Researcher: The starting design is a nanobody against a helix-turn-helix domain protein from Treponema.

Target: MCMQTLRQQFIQNLKFFRKQKGMRQLDLALEIGKSSNYINSIENGKYFPSPETIESIARSLGIEPVRLFVKCEESEKEKIAENVISIEETLRSEVLESIQKAFSKIKNA

Nanobody: EVQLVESGGGLVKPGGSLRLSCAASGFTFSTFDMAWFRQAPGKEREFVSAISIDGRTGYVDSVKGRFTISRDNAKNSLYLQMNSLRAEDTAVYYCAAENYDEEKDEFTQYWGQGTLVTVSS

Predicted structure:
Amino acid sequence: MCMQTLRQQFIQNLKFFRKQKGMRQLDLALEIGKSSNYINSIENGKYFPSPETIESIARSLGIEPVRLFVKCEESEKEKIAENVISIEETLRSEVLESIQKAFSKIKNA
Amino acid sequence: EVQLVESGGGLVKPGGSLRLSCAASGFTFSTFDMAWFRQAPGKEREFVSAISIDGRTGYVDSVKGRFTISRDNAKNSLYLQMNSLRAEDTAVYYCAAENYDEEKDEFTQYWGQGTLVTVSS
């Protein structure tokens, strides 16, 4: 179950978005004018950044700041949305096949 | 034994330039990210600049365009070129070596003894 404090949720999301963008801790640190130790301290729960630093982090990650506070249940909704796109592609293919079968029946009938 | 030895500090007039050096020994220099920090009297140590093992750089906003960090892996040396110096740049400047092993969650950090930079009329 996803029962996390606000701080834990922030840390989980920060790691997720940083890694999704292929960034090491230093890469993020360099973009926001901080040391890698600073990012490491945040990700290990030793320090929680100011609102201004959170905005800088979000800009560097290319996301809205609110996404750093998204509950893990909402992160799974984003994964489900990606699956829906894949399902849509599958359904589109099946619909086209059904149309072709219908035309084949008319042509041969 | 790990050693980081800073040099090049001194007294300089506002608008002047200094080049700091940091000689490293006792570890594999090329596998560490390097950084400069500074500490003004009565203040906490603050980040100035960093350079990654692959040469990417970053700076605190107050020094962007004035300071340039560089490294020479063949000489195990880190440099900071400081131009257009201001009174607020007065501080003890520290060299740091950093490595984070994401797999082991191990952060390693080494510090130098510092070199004093004084910017005064």
């Amino acid at each position: 179950m996803c029962m996390q404090t606000l701080r834990q949720q922030f840390i989980q999301n920060l790691k997720f978005f940083r890694k999704q963008k292929g960034m090491r801790q230093l890469d993020l640190a360099l973009e926001i004018g901080k040391s890698s130790n600073y990012i490491n301290s945040i990700e290990n729960g030793k320090y929680f950044p100011s609102p201004e630093t959170i905005e800088s982090i979000a800009r560097s990650l290319g996301i809205e700041p609110v996404r750093l506070f998204v509950k893990c249940e909402e992160s799974e909704k984003e994964k489900i949305a990606e699956n829906v796109i894949s399902i849509e592609e599958t359904l589109r293919s099946e619909v086209l096949e059904s149309i072709q079968k219908a035309f084949s029946k008319i042509k041969n009938a | 034994e790990v050693q980081l030895v800073e040099s090049g500090g001194g007294l300089v007039k506002p608008g002047g330039s200094l080049r700091l050096s940091c000689a490293a020994s006792g570890f594999t220099f090329s596998t560490f990210d390097m950084a400069w920090f500074r500490q003004a009297p009565g203040k906490e140590r603050e980040f100035v600049s960093a350079i990654s093992i692959d040469g990417r750089t970053g700076y605190v906003d107050s020094v962007k365009g004035r300071f340039t960090i560089s490294r020479d892996n063949a000489k195990n040396s880190l440099y900071l070129q400081m131009n257009s110096l201001r009174a607020e740049d007065t501080a003890v400047y520290y060299c740091a070596a950093e490595n984070y092993d994401e797999e082991k969650d191990e952060f390693t950090q080494y510090w130098g003894q510092g070199t004093l930079v004084t910017v005064s009329s």

How does it sit?

Modeller: The structures and outcomes here are all computed from predicted interfaces, not measured. Numbering is sequential, not an antibody scheme.

The binder's framework residues Phe37 and Phe47 rest on target Ser35, with Phe47 also against Lys34. In CDR1, Asp33 lies against target Leu26. In CDR2, Asp54 and Arg56 form salt bridges with target Arg24 and Asp27, respectively. In CDR3, Glu98 hydrogen-bonds to target Ser36, Glu102 pairs with target Arg18 and Lys19, and Tyr100 and Phe107 cover a polar patch around target Asn40.

Researcher: That is our first baseline. Binder Gly58 grazes target Leu30, and Asp105 grazes target Asn40 and Asn44. How would affinity compare with p.Gly58Pro/p.Asp105Glu?

Modeller: Predicted affinity is far lower, with no reliable pose. Proline restricts the backbone and may distort CDR2, but this candidate cannot separate the two replacements.

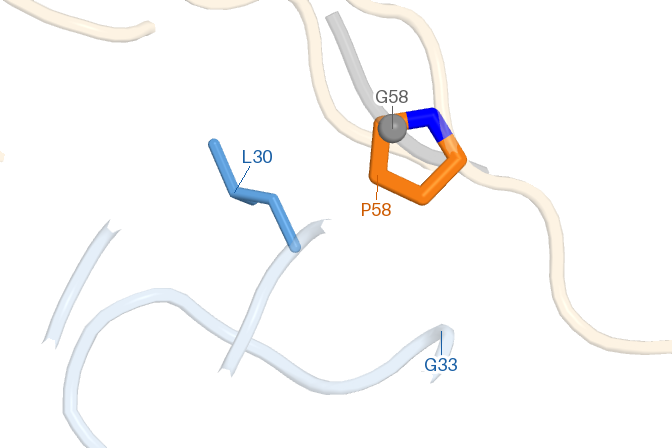
The p.Gly58Pro site, with the old residue gray, the new one orange, and target Leu30 and Gly33 blue. Throughout, dashed lines are the polar contacts of just the one model drawn; the text counts only contacts that most of the models share.

Researcher: Is p.Asp33Glu/p.Thr57Ser an improvement? Asp33 sits against target Leu26, and Thr57 brushes target Leu30.

Modeller: No, it is predicted to be on par, so the baseline stays. Both contacts persist, and the longer Glu33 reaches a hydrogen bond with target Ser36, without evident benefit.

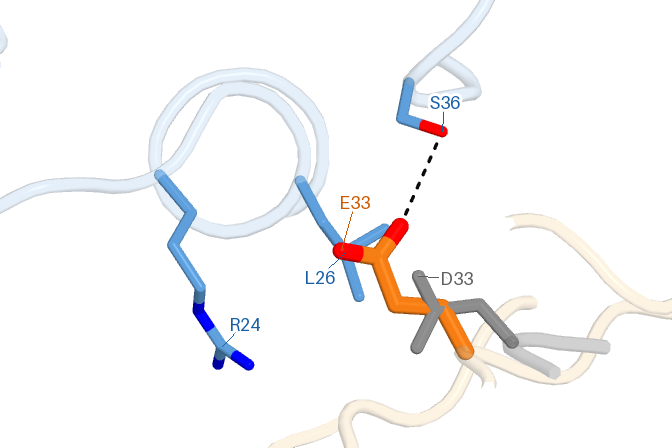
Binder p.Asp33Glu beside target Arg24, Leu26 and Ser36.

Researcher: What is p.Arg56Trp/p.Glu98Ser/p.Asp105Thr likely to do? It changes the partners of target Asp27 and Ser36, plus the light contact with Asn40 and Asn44.

Modeller: Predicted binding diminishes greatly, and the binder's placement is uncertain. Losing the salt bridge or glutamate's reach could each contribute.

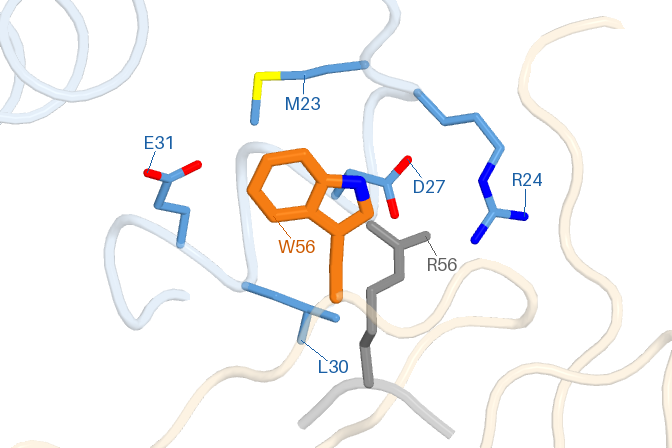
Binder p.Arg56Trp near target Arg24, Asp27 and Leu30.

Researcher: Any penalty from p.Glu102Asp? Glu102 pairs with target Arg18 and Lys19, close to the like-charged target Glu43.

Modeller: None is predicted, and no bonus either, so it is not kept. Asp102 retains both salt bridges, suggesting either acid can serve here. Elsewhere, binder Asp54 loses its bridge to target Arg24.

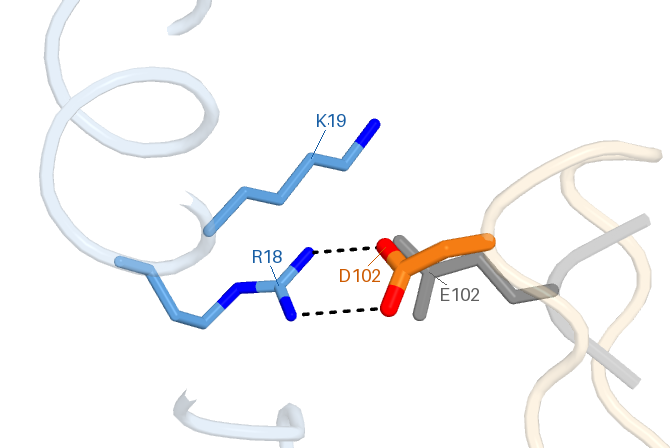
Binder p.Glu102Asp with target Arg18 and Lys19.

Researcher: Imagine only p.Arg56Asp, where arginine pairs with target Asp27 but also sits near the positive target Arg24. How would affinity compare?

Modeller: It is expected to be far lower, and no dependable pose emerges. Reversing the charge probably turns attraction to Asp27 into repulsion, outweighing any relief near Arg24.

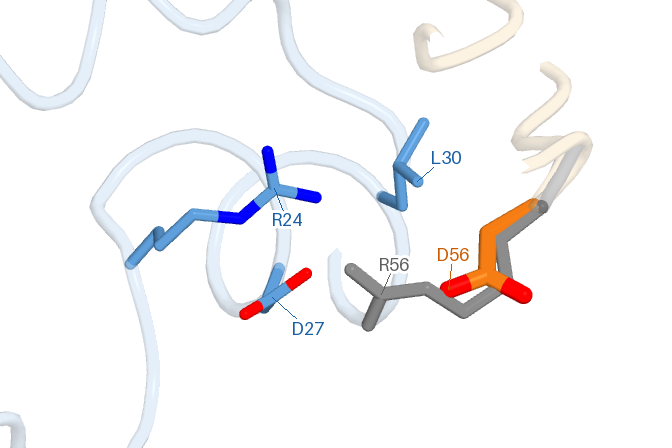
Binder p.Arg56Asp overlaid on the baseline pose, with target Arg24, Asp27 and Leu30.

Researcher: Ser52 in CDR2 lightly touches target Arg24 and Leu26. Is p.Ser52Glu an improvement?

Modeller: No, it is a large predicted step backward. With no settled pose, contacts cannot explain it, though glutamate may be too big here or repel target Asp27.

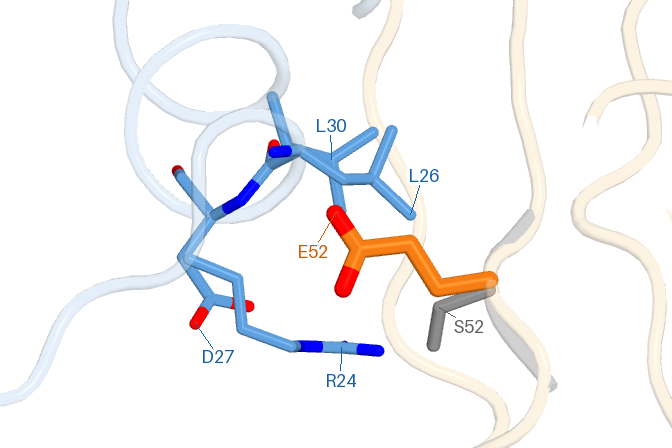
Binder p.Ser52Glu overlaid on the baseline pose, with target Arg24, Leu26 and Asp27.

Researcher: What is p.Glu98Asn/p.Phe107Asn likely to do? Glu98 bonds to target Ser36, and Phe107 covers target Ser36, Asn37 and Asn40.

Modeller: It diminishes modelled binding and leaves the pose unresolved. Asparagine has neither glutamate's reach nor phenylalanine's broad surface, so either replacement might be responsible.

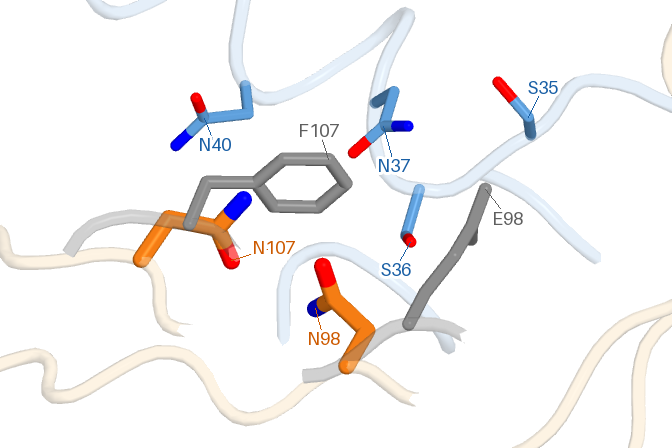
Binder p.Glu98Asn/p.Phe107Asn by target Ser36, Asn37 and Asn40.

Researcher: Any penalty from p.Gly58Ile alone, at the edge of target Leu30?

Modeller: Yes, a heavy predicted penalty, with no trustworthy placement. Glycine may permit a close approach or a backbone shape that neither isoleucine nor proline allows.

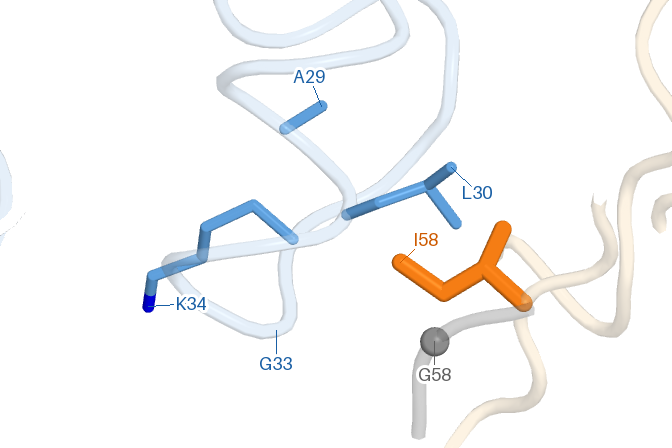
Binder p.Gly58Ile beside target Ala29, Leu30, Gly33 and Lys34.

Researcher: Ala50 and Gly58 both skim target Leu30, while Arg56 holds target Asp27. How would p.Ala50Ile/p.Arg56Ser/p.Gly58Phe compare?

Modeller: Computed affinity is far lower, and the geometry is uncertain. Added bulk near Leu30 and a missing salt bridge are both plausible causes.

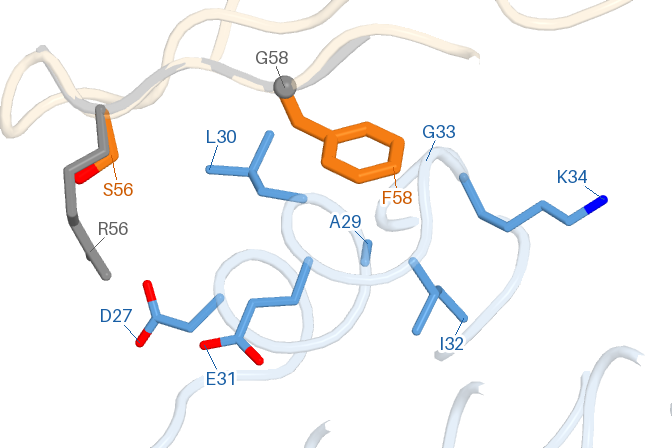
Binder p.Arg56Ser/p.Gly58Phe overlaid on the baseline pose, with target Asp27, Leu30 and Gly33.

Researcher: Does p.Gly58Gln/p.Glu102Gln improve on the baseline? It changes the glycine by target Leu30 and the acid facing target Arg18 and Lys19.

Modeller: No, predicted binding falls sharply, without a reliable pose. That fits limited room at position 58, even for a polar side chain, but neutralizing Glu102 could also matter.

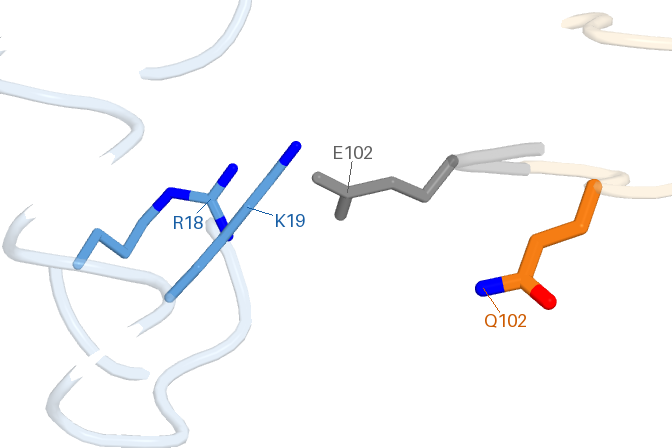
Binder p.Glu102Gln overlaid on the baseline pose, with target Arg18 and Lys19.

Researcher: What should p.Asp33Met/p.Glu98Ala/p.Asp105Leu do? Those acids meet target Leu26, Ser36, and Asn40 with Asn44, respectively.

Modeller: It is predicted to weaken binding greatly, and no clear arrangement emerges. These hydrophobic side chains probably suit the largely polar surface poorly, and alanine cannot keep Glu98's hydrogen bond.

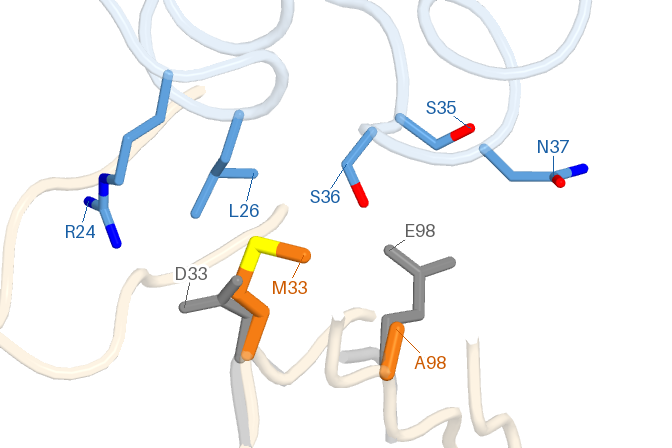
Binder p.Asp33Met/p.Glu98Ala overlaid on the baseline pose, with target Arg24, Leu26 and Ser36.

Researcher: Any penalty from p.Arg56Glu/p.Thr57Tyr/p.Gln109Thr? Arg56 pairs with target Asp27, while Thr57 and CDR3's Gln109 just reach target Leu30 and Asn37, respectively.

Modeller: Yes, a penalty is predicted, and the pose is uncertain. An acid facing Asp27 is again a suspect, though it is not isolated here.

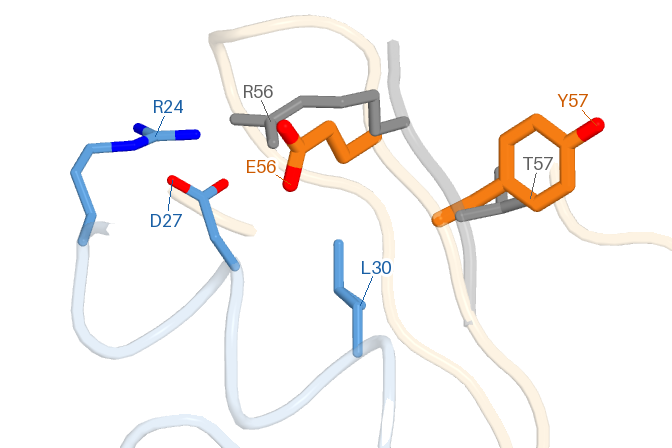
Binder p.Arg56Glu/p.Thr57Tyr overlaid on the baseline pose, with target Arg24, Asp27 and Leu30.

Researcher: Imagine only p.Gln109Thr, beside target Asn37. How would affinity compare?

Modeller: Predicted affinity is roughly unchanged, so the starting design remains the baseline. Thr109 makes no lasting target contact. Glutamine apparently contributes little, which points to the CDR2 replacements for the previous loss.

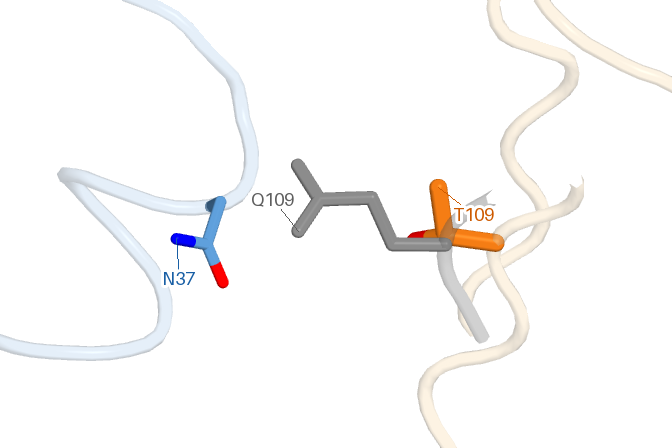
Binder p.Gln109Thr next to target Asn37.

Researcher: Is p.Gln109Tyr an improvement at that same glancing contact?

Modeller: Yes, a predicted improvement, and it becomes the baseline. Tyr109 only brushes target Ser35, Ser36 and Asn37, but binder Asp105 gains backbone hydrogen bonds to target Asn40 and Asn44, and Phe107 takes over from Tyr100 against target Gln25. The salt bridges from Asp54 to target Arg24 and Glu102 to target Arg18 disappear. The ring may help indirectly, by reseating CDR3.

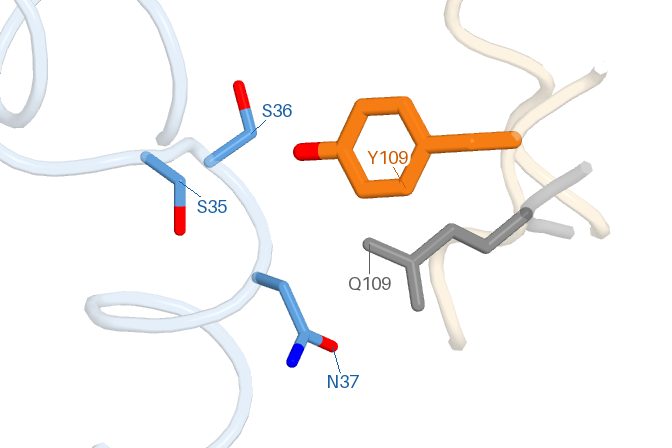
Binder p.Gln109Tyr alongside target Ser35, Ser36 and Asn37.

Researcher: What is p.Arg56Ala likely to do to this baseline? Arg56 still pairs with target Asp27, near Arg24.

Modeller: Expected binding drops steeply, with no dependable pose. Alanine introduces neither bulk nor repulsion, so arginine itself appears important, probably through its salt bridge.

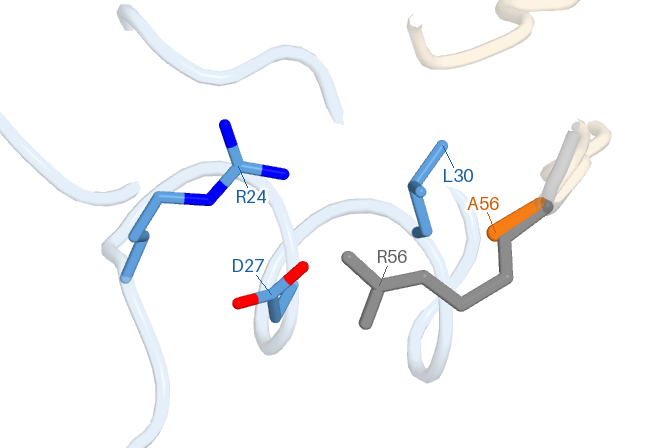
Binder p.Arg56Ala overlaid on the baseline pose, with target Arg24, Asp27 and Leu30.

Researcher: Any penalty from p.Glu102Asp/p.Asp105Ser/p.Phe107Val? Glu102 now lacks a steady partner, Asp105 bonds to target Asn40 and Asn44, and Phe107 covers target Gln25, Ser36, Asn37 and Asn40.

Modeller: None; the prediction is a gain, and all three enter the baseline. Asp102 has no steady partner either. Ser105 keeps the backbone bonds but loses a side-chain bond to Asn44. Val107 rests on Asn37 and Asn40 and adds a backbone hydrogen bond to Asn40. Smaller side chains may let the loop lie closer, but no single replacement can take the credit.

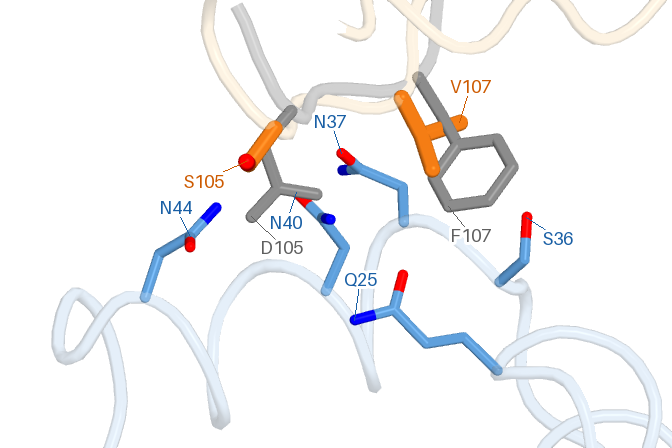
Binder p.Asp105Ser/p.Phe107Val with target Gln25, Asn37, Asn40 and Asn44.

Researcher: Tyr100 now grazes target Gln25 and Asn40, and Ser105 has those backbone bonds. How would p.Tyr100Ser/p.Ser105Asp compare?

Modeller: Predicted affinity is higher, and both are kept. Ser100 makes no stable target contact, while the restored Asp105 makes a backbone hydrogen bond to target Lys46. Binder Asp102 now pairs with target Arg18, leans on Arg24 and bonds to the backbone of Gln25. Removing the ring may give Asp102 access, though the two replacements are not separated.

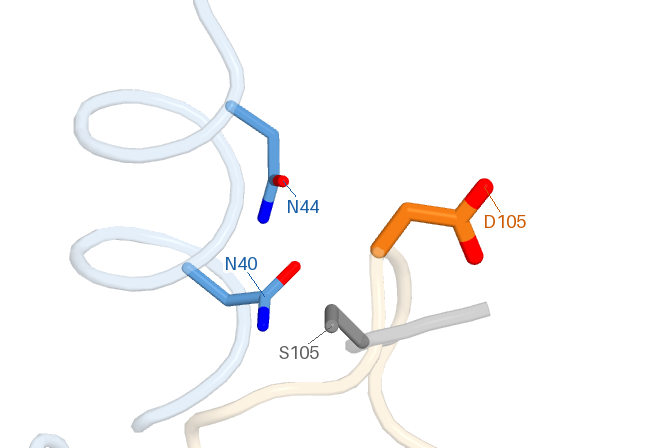
Binder p.Ser105Asp near target Asn40 and Asn44.

Researcher: Which design is best overall?

Modeller: The one carrying p.Tyr100Ser/p.Glu102Asp/p.Phe107Val/p.Gln109Tyr, which has a confidently modelled interface and far better predicted binding than the start.

Its sequence: EVQLVESGGGLVKPGGSLRLSCAASGFTFSTFDMAWFRQAPGKEREFVSAISIDGRTGYVDSVKGRFTISRDNAKNSLYLQMNSLRAEDTAVYYCAAENSDDEKDEVTYYWGQGTLVTVSS

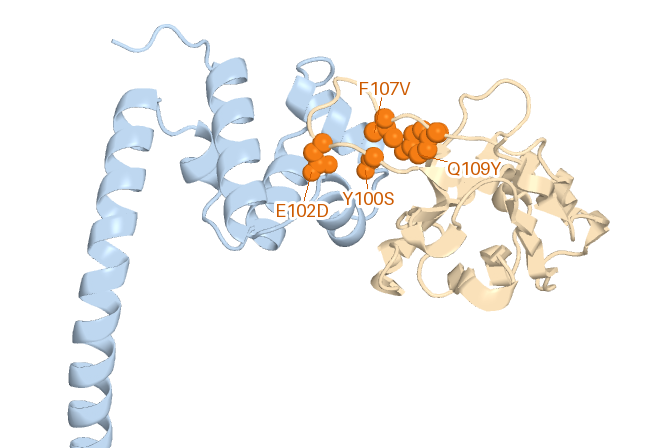
The whole final complex, with the target pale blue, the binder pale orange and side chains that differ from the start as orange spheres.

Researcher: What does this target want from a binder?

Modeller: The predictions favor arginine at binder position 56, facing target Asp27, with glycine at 58 and a small serine at 52. The final interface also uses the aromatic Phe37 and Phe47, never varied, around target Ser35. Binder acids Asp33, Asp102 and Glu103 meet target Arg24, Arg18 and Lys19, respectively, and Glu98 bonds to target Ser36.

In CDR3, they favor tyrosine at 109, which ends up hydrogen-bonding to target Ser36 and the Asn37 backbone. Smaller residues at 100 and 107 are favored within the combinations tried, alongside backbone hydrogen bonds from Lys104 to target Asn40 and Asn44, and from Asp105 to target Lys46.

They argue against replacing Arg56, enlarging Gly58 or putting glutamate at 52. Replacing Glu98 also looks risky, although it only ever changes together with other positions.